The site on this CRISPR-associated protein from Bacteroidales mixes greasy methionine and phenylalanine side chains with acidic, basic and hydroxyl groups. A binder has to cover the former without stranding the latter, or crowding them with like charges. The starting design was a 73-residue minibinder that met the site with two helices. All structures and outcomes here were predicted by computer, and none was measured in an assay.

Target: MPDNHMFINLSNHPSSKWTESQIKAAEQYGEIVDMQFPNVDPAGDTTYIDDLANEYAQKVNYITNGTPSVVHIMGEMTLTFAIIIKLQKMNFNCVCSTTERIVEDLDNGEKKVLFNFVKFRNYAKM

Starting binder, the first lead: GDEDDEDEEEARRRYLQRLFEQFFQANLEYYEEEYEEDEDGEEDEDFEAALAREMERLMEYFERYLRQWEEEQ

In silico complex, binder last:
């Protein structure tokens, strides 16, 4: 029963570009709110990642303000994992998108790879 | 005692491994767009081997990261 439930999309794939099926899947969890995933400095060390992950976990906590929420997160690996760990300690459910890979043959003999949304999948929990 | 401490560390490591594996499965589109087998001069190495090395590197990174973070608690 999704009264005042939120679906936070923390990624660089804004929901305005999602297919209807992906939007309908997300709306089963709650109202979609897009949050842009930050650019990550590749020279940053563990402290840099931890500070940035704390910042984004707090942003999620602030926007949701106690509302039951699911967090969709995909992005640069080290920051993504750091954010997931912090959100799970705060009792947020974190999910990713799954896709199926489709290869199309092009007229010039090259191949094109397409990814079609399948479902949201829970990240592993401790 | 000592056996219990090793069990906690192993459980944390298994959690991180599961998380990394699920992350790689979910984020293939981010990495496949940047991974091109067509570029000349690269070694003959399939995508799965490259992914496994990335997973190992990230697991080592997060094990150090988590220990540092827990020590600050």
């Amino acid at each position: 029963m999704p009264d005042n439930h939120m679906f936070i999309n923390l990624s660089n794939h804004p929901s305005s570009k999602w297919t209807e099926s992906q939007i309908k899947a997300a709306e089963q969890y709650g109202e979609i709110v897009d949050m842009q995933f930050p650019n990550v400095d590749p020279a940053g060390d563990t402290t840099y990642i931890d500070d940035l992950a704390n910042e984004y976990a707090q942003k999620v906590n602030y926007i949701t303000n106690g509302t039951p929420s699911v967090v969709h997160i995909m992005g640069e690996m080290t920051l993504t994992f750091a954010i997931i760990i912090k959100l799970q300690k705060m009792n947020f459910n974190c999910v990713c998108s799954t896709t199926e890979r489709i290869v199309e043959d092009l007229d010039n003999g090259e191949k094109k790879v397409l990814f079609n949304f399948v479902k949201f999948r829970n990240y592993a929990k401790m | 005692g000592d056996e219990d401490d090793e069990d906690e560390e192993e459980a944390r490591r298994r959690y991180l491994q599961r998380l990394f594996e699920q992350f790689f499965q979910a984020n293939l589109e981010y990495y496949e767009e940047e991974y091109e087998e067509d570029e000349d001069g690269e070694e003959d190495e399939d995508f799965e081997a490259a992914l496994a090395r990335e997973m190992e590197r990230l697991m080592e990174y997060f094990e150090r990261y988590l220990r540092q973070w827990e020590e600050e608690q």

## Variant 1: positions 31 and 32

Mutating Tyr31 to Phe and Glu32 to Tyr in helix 1 left the binder about as likely to bind, by the model. Phe31 gained packing on target Met77, while Tyr32 traded a salt bridge with target Arg101 for a hydrogen bond and lost target Phe115. Gains and losses may have cancelled, and the starting design remained the current lead.

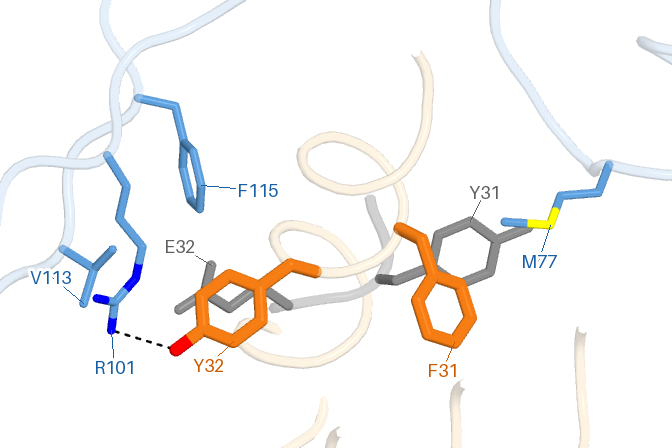
Tyr31 to Phe and Glu32 to Tyr near target Met77, Arg101 and Phe115, with old side chains gray, new ones orange and target residues blue. The close-ups each come from a single predicted structure, whose polar contacts are dashed; the discussion ignores those that don't recur across predictions.

## Variant 2: position 24

Phe24 to Tyr, in helix 1, made no real difference to predicted binding and was not kept. Phenylalanine had rested against target Met77, which the more polar tyrosine only grazed.

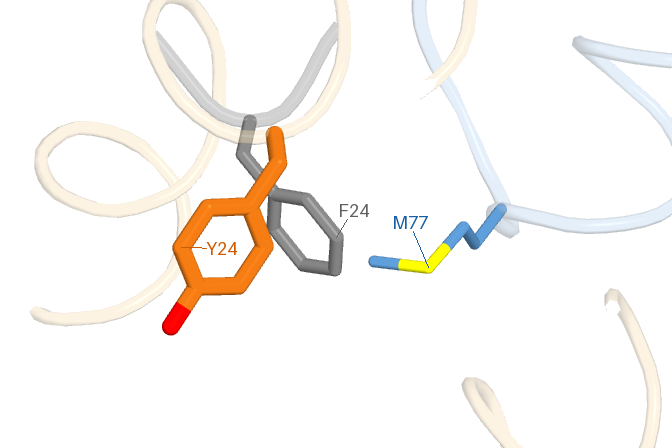
Phe24 to Tyr beside target Met77.

## Variant 3: position 23

With Phe23 changed to Trp in helix 1, the modelled likelihood of binding held steady. The larger ring still packed on target Met77, Thr80 and Phe81, giving up Tyr123 but hydrogen-bonding to the Gly75 backbone. The exchange seemed even, and Phe23 stayed.

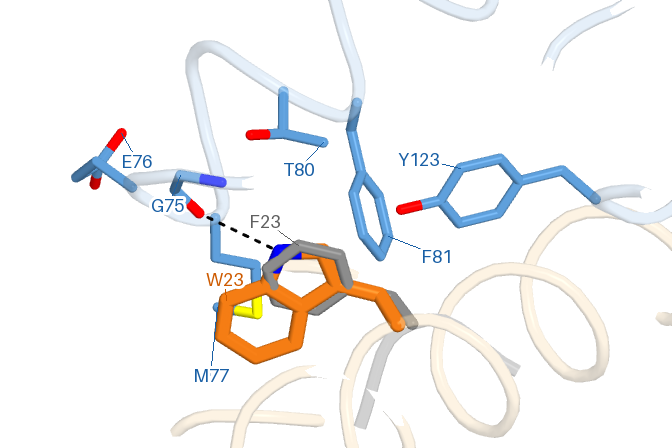
Phe23 to Trp among target Gly75, Met77, Thr80, Phe81 and Tyr123.

## Variant 4: positions 15 and 29

Tyr15 to Ile with Glu29 to Ile, both in helix 1, made binding less likely by the model, which could not place the variant reliably. Tyr15 had hydrogen-bonded to target Gln88 and lain along Ala124 to Met126, and Glu29 had touched target Phe115. Isoleucine offers neither their reach nor their polar groups, so either loss could have mattered.

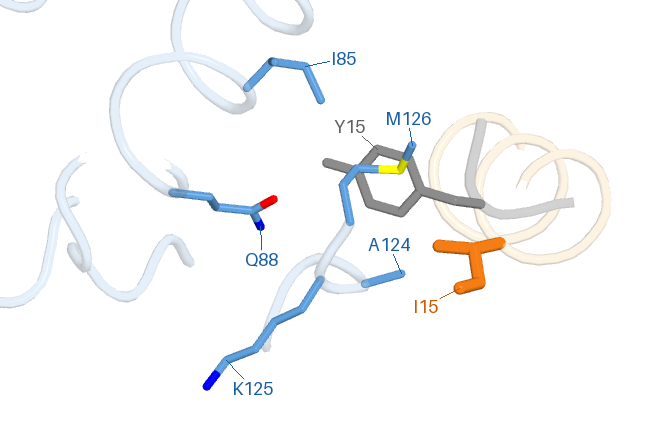
Tyr15 to Ile near target Gln88, Ala124, Lys125 and Met126.

## Variant 5: position 16

The model rated Leu16 to Asn, in helix 1, less likely to bind and found no dependable pose. Leu16 had only brushed target Ile85, so contacts explain little. Asparagine, a poor helix former, may have unsettled the binder itself.

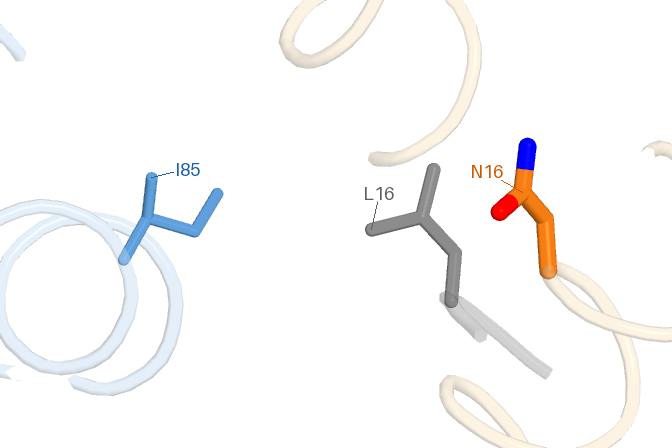
Leu16 to Asn near target Ile85.

## Variant 6: positions 24 and 54

Combining Phe24 to Tyr with Glu54 to Gln, in helix 2, left the prediction essentially unchanged. Gln54 settled onto target Met77, which the glutamate had scarcely reached, while Tyr24 drew away from it. The pair was not adopted.

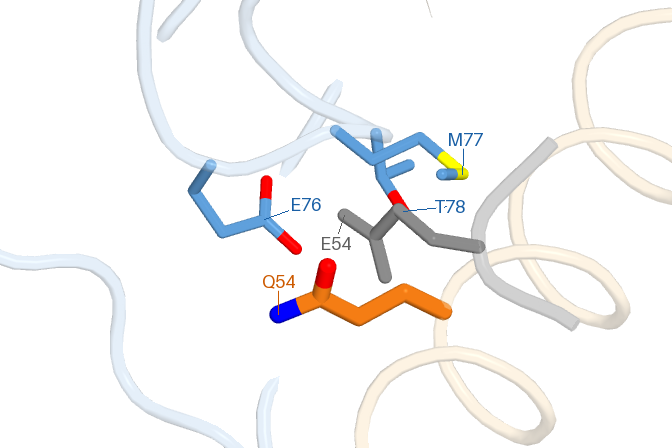
Glu54 to Gln near target Glu76, Met77 and Thr78, with the old binder laid onto the new pose.

## Variant 7: positions 26 and 54

Binding became less likely, by the model, after Ala26 to Leu in helix 1 and Glu54 to Tyr. No trustworthy pose emerged. The small alanine had fitted against target Cys96, and Glu54 had bordered target Met77, so either bulkier replacement might have lacked room.

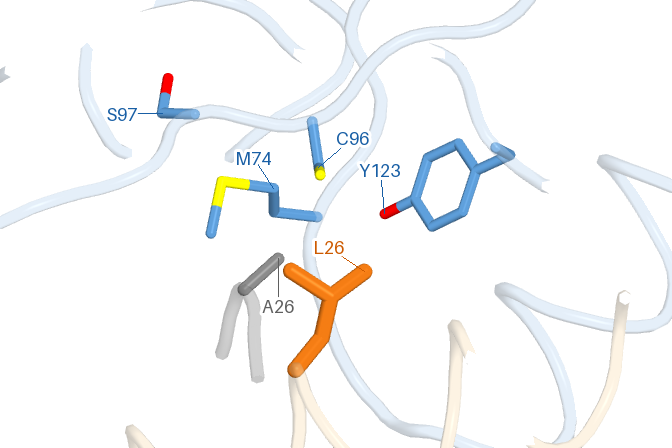
Ala26 to Leu near target Met74, Cys96 and Tyr123, with the variant laid onto the earlier pose.

## Variant 8: position 54

Glu54 to Gln on its own was more likely to bind, by the model, and became the current lead. Gln54 again packed on target Met77, and binder Arg57 gained contacts with target Asp41 and Pro42. A neutral amide of the same size plausibly suited the neighborhood of acidic target Glu76 better. In variant 6, Tyr24 had apparently masked this benefit.

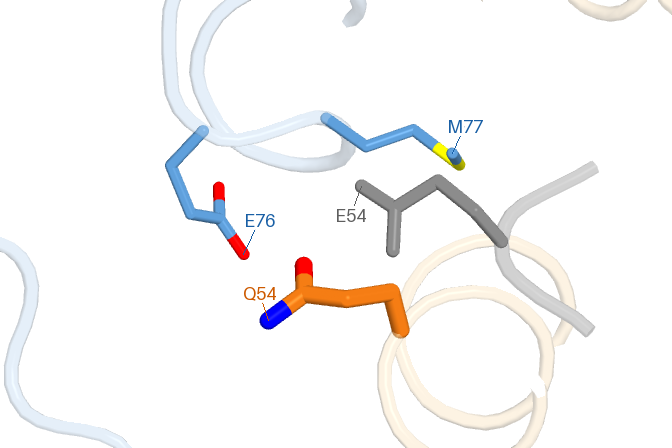
Glu54 to Gln beside target Glu76 and Met77, with the old binder laid onto the new pose.

## Variant 9: positions 36 and 58

Glu36 to Asp in helix 1, together with Leu58 to Glu in helix 2, lowered the predicted chance of binding. Position 36 lost only a glancing contact with target Val113. Leu58 had packed on target Met77 and Phe81, whereas Glu58 lost Phe81 and sat close to the like charge of Glu76. The pose shifted, perhaps from that repulsion.

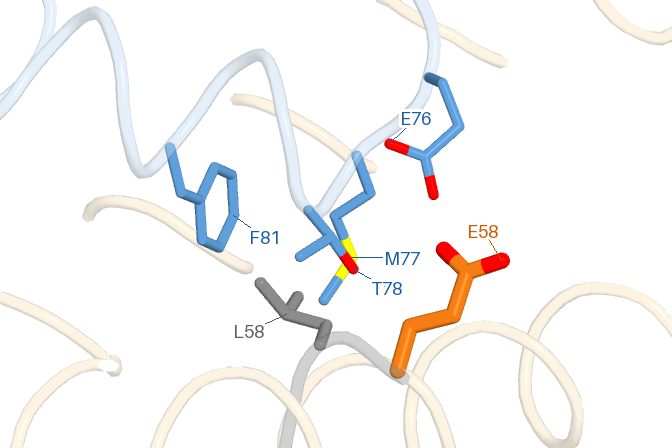
Leu58 to Glu among target Glu76, Met77, Thr78 and Phe81.

## Variant 10: position 33

Shortening Glu33 to Asp in helix 1 gave a variant the model judged less likely to bind. Both side chains packed on target Phe115, so the local contacts offered no explanation. Farther away, binder Arg64 lost its salt bridge with target Asp50.

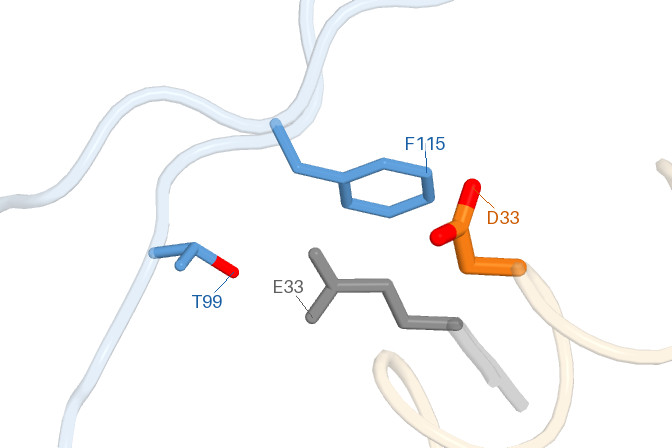
Glu33 to Asp near target Thr99 and Phe115.

## Variant 11: positions 15 and 30

Tyr15 to Arg plus Tyr30 to Glu, both in helix 1, was predicted less likely to bind. Position 15 moved from target Lys125 to Met126, possibly avoiding a like charge. Glu30 hydrogen-bonded to target His13 but gave up the tyrosine's packing on Met74 and Gly75. The effects of the mutations could not be separated.

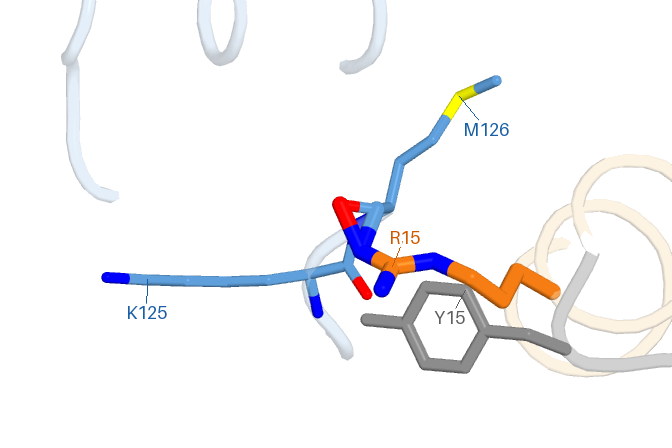
Tyr15 to Arg near target Lys125 and Met126.

## Variant 12: positions 30 and 61

The modelled chance of binding fell with Tyr30 to Arg and, in helix 2, Tyr61 to Phe. Arg30 kept target Met74 but lost Gly75. Tyr61 had spanned target Thr46, Ile49, Thr78, Phe81 and Ala82 while hydrogen-bonding to Asp50. Lacking the hydroxyl, Phe61 lost that bond and retained only Thr46, Ile49 and Thr78, which may have contributed.

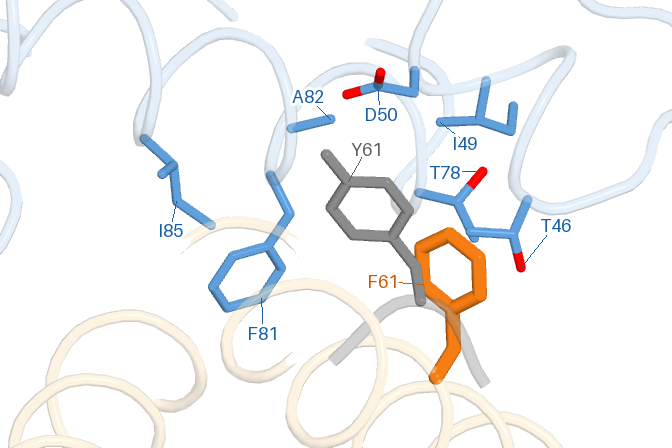
Tyr61 to Phe among target Thr46, Ile49, Asp50, Thr78 and Phe81.

## Variant 13: positions 54 and 60

Gln54 to Lys and Glu60 to Tyr, both in helix 2, left the binder less likely to bind by the model, and its placement uncertain. The original residues had packed on target Met77 and Thr46, respectively. A positive charge near target Glu76 might seem attractive, but this pairing showed no benefit.

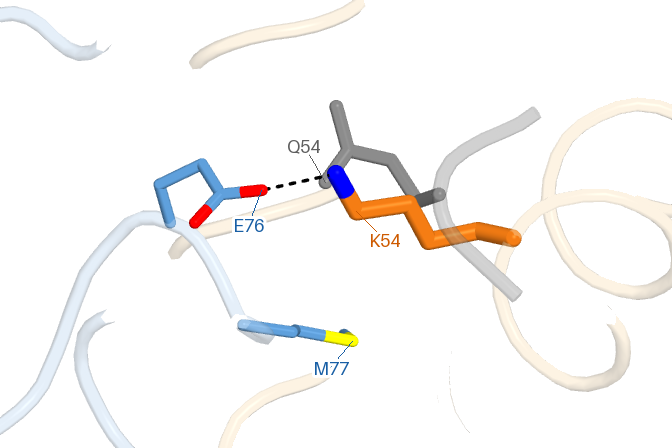
Gln54 to Lys near target Glu76 and Met77.

## Variant 14: positions 51 and 58

For Leu51 to Ile with Leu58 to Asp, in helix 2, the model found binding less likely and no convincing pose. Leu51 had hardly touched target Met77, whereas Leu58 had covered both it and Phe81. As in variant 9, an acid on this greasy patch was the likelier cause, though it was never tested alone.

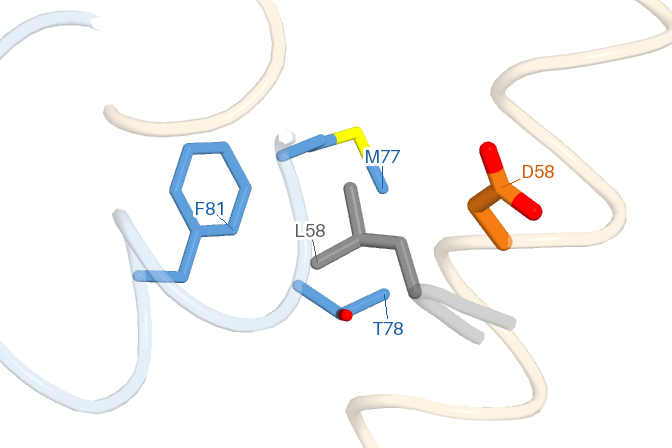
Leu58 to Asp near target Met77, Thr78 and Phe81.

## Variant 15: positions 20 and 29

Phe20 to Leu and Glu29 to Asn, in helix 1, made the binder far more likely to bind, by the model. Leu20 packed on target Phe81, where the phenylalanine had no stable contact in the current lead. Glu29 had hydrogen-bonded to target Thr99, and Asn29 kept that bond, added one to its backbone and packed on Phe115. Both smaller side chains seemed to fit better, though neither was tried separately. This variant became the current lead.

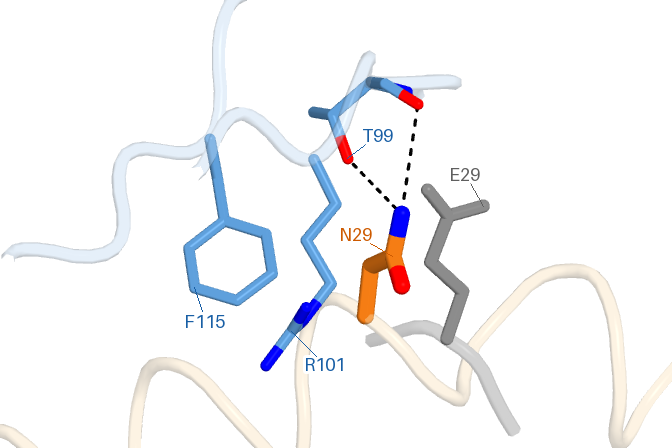
Glu29 to Asn near target Thr99, Arg101 and Phe115.

## Variant 16: position 30

After Tyr30 to Val, binding was far less likely by the model. The ring had lain across target His13, Met74 and Gly75, but valine barely reached Met74. It probably left these loops uncovered without offering a polar contact in return.

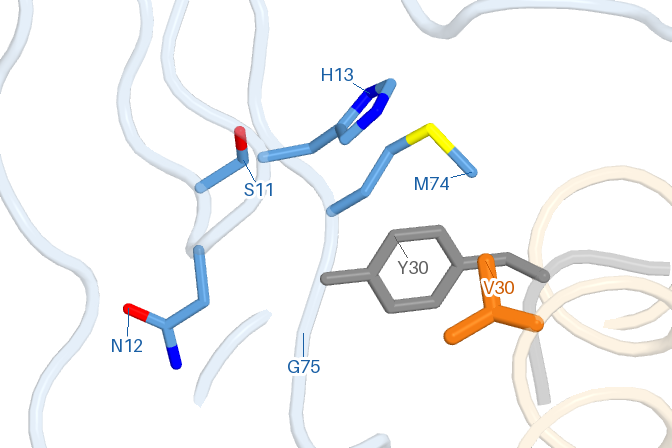
Tyr30 to Val near target His13, Met74 and Gly75.

## Variant 17: position 61

Tyr61 to His sharply reduced the predicted likelihood of binding. Like Phe61 earlier, histidine kept target Thr46, Ile49 and Thr78 but lost Phe81, Ala82 and the hydrogen bond to Asp50. The position appeared to need both tyrosine's long ring and its hydroxyl.

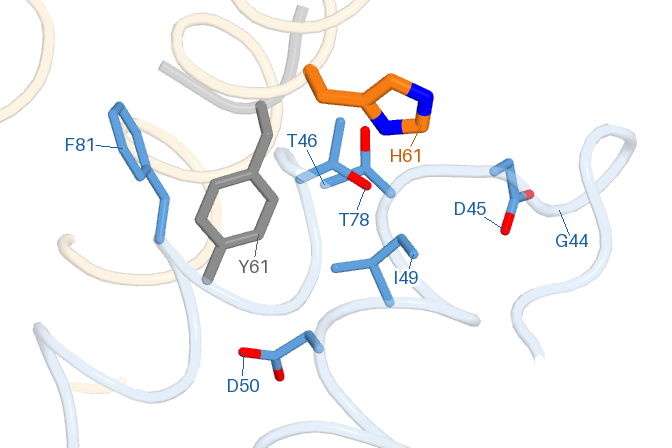
Tyr61 to His among target Thr46, Ile49, Asp50, Thr78 and Phe81.

## Variant 18: positions 30 and 33

Tyr30 to Asp with Glu33 to Gln was more likely to bind, by the model, and became the current lead. Asp30 replaced the ring's packing on target His13 with a hydrogen bond and kept Met74, which Glu30 had lost. Gln33 stayed on target Phe115 without the charge, and binder Gln54 gained a hydrogen bond to target Glu76. Neither mutation could be credited alone.

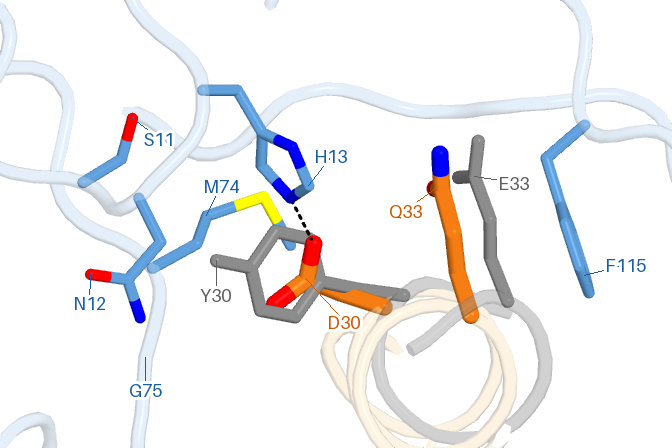
Tyr30 to Asp and Glu33 to Gln near target His13, Met74 and Phe115.

## What the predictions favored

The best design was variant 18, carrying Leu20, Asn29, Asp30, Gln33 and Gln54. It had a confidently modelled interface and was predicted far more likely to bind than the start.

Final binder: GDEDDEDEEEARRRYLQRLLEQFFQANLNDYEQEYEEDEDGEEDEDFEAALARQMERLMEYFERYLRQWEEEQ

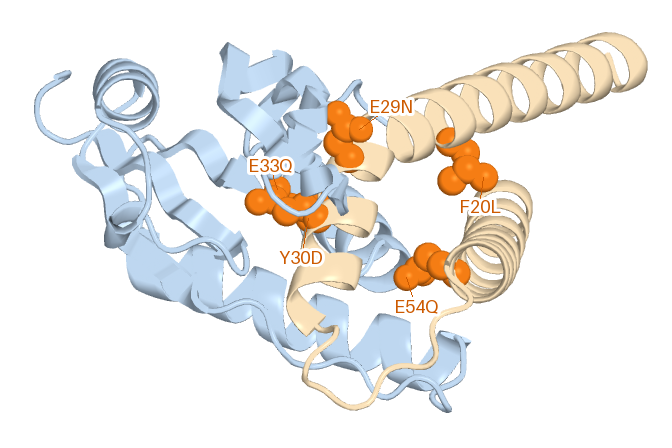
The final complex, with the target pale blue, the binder pale orange and side chains differing from the start as orange spheres.

The predictions favored a hydrophobic center, with binder Leu20, Phe23, Phe24 and Leu58 covering target Met77 and Phe81, and Tyr61 linking that patch to target Asp50. Around it, they favored well-matched polar groups on the binder: neutral Gln54 by target Glu76, Asn29 on Thr99, and Asp30 on His13, paired with Gln33 on Phe115. Binder Glu32, Arg57 and Arg64 supplied salt bridges to target Arg101, Glu76 and Asp50, respectively.

The model disfavored Asn16, Val30, Asp33 and His61 as single mutations. Less certainly, because they came in pairs, it also argued against acids at binder position 58, extra bulk at 26 or 54, and replacing Tyr15.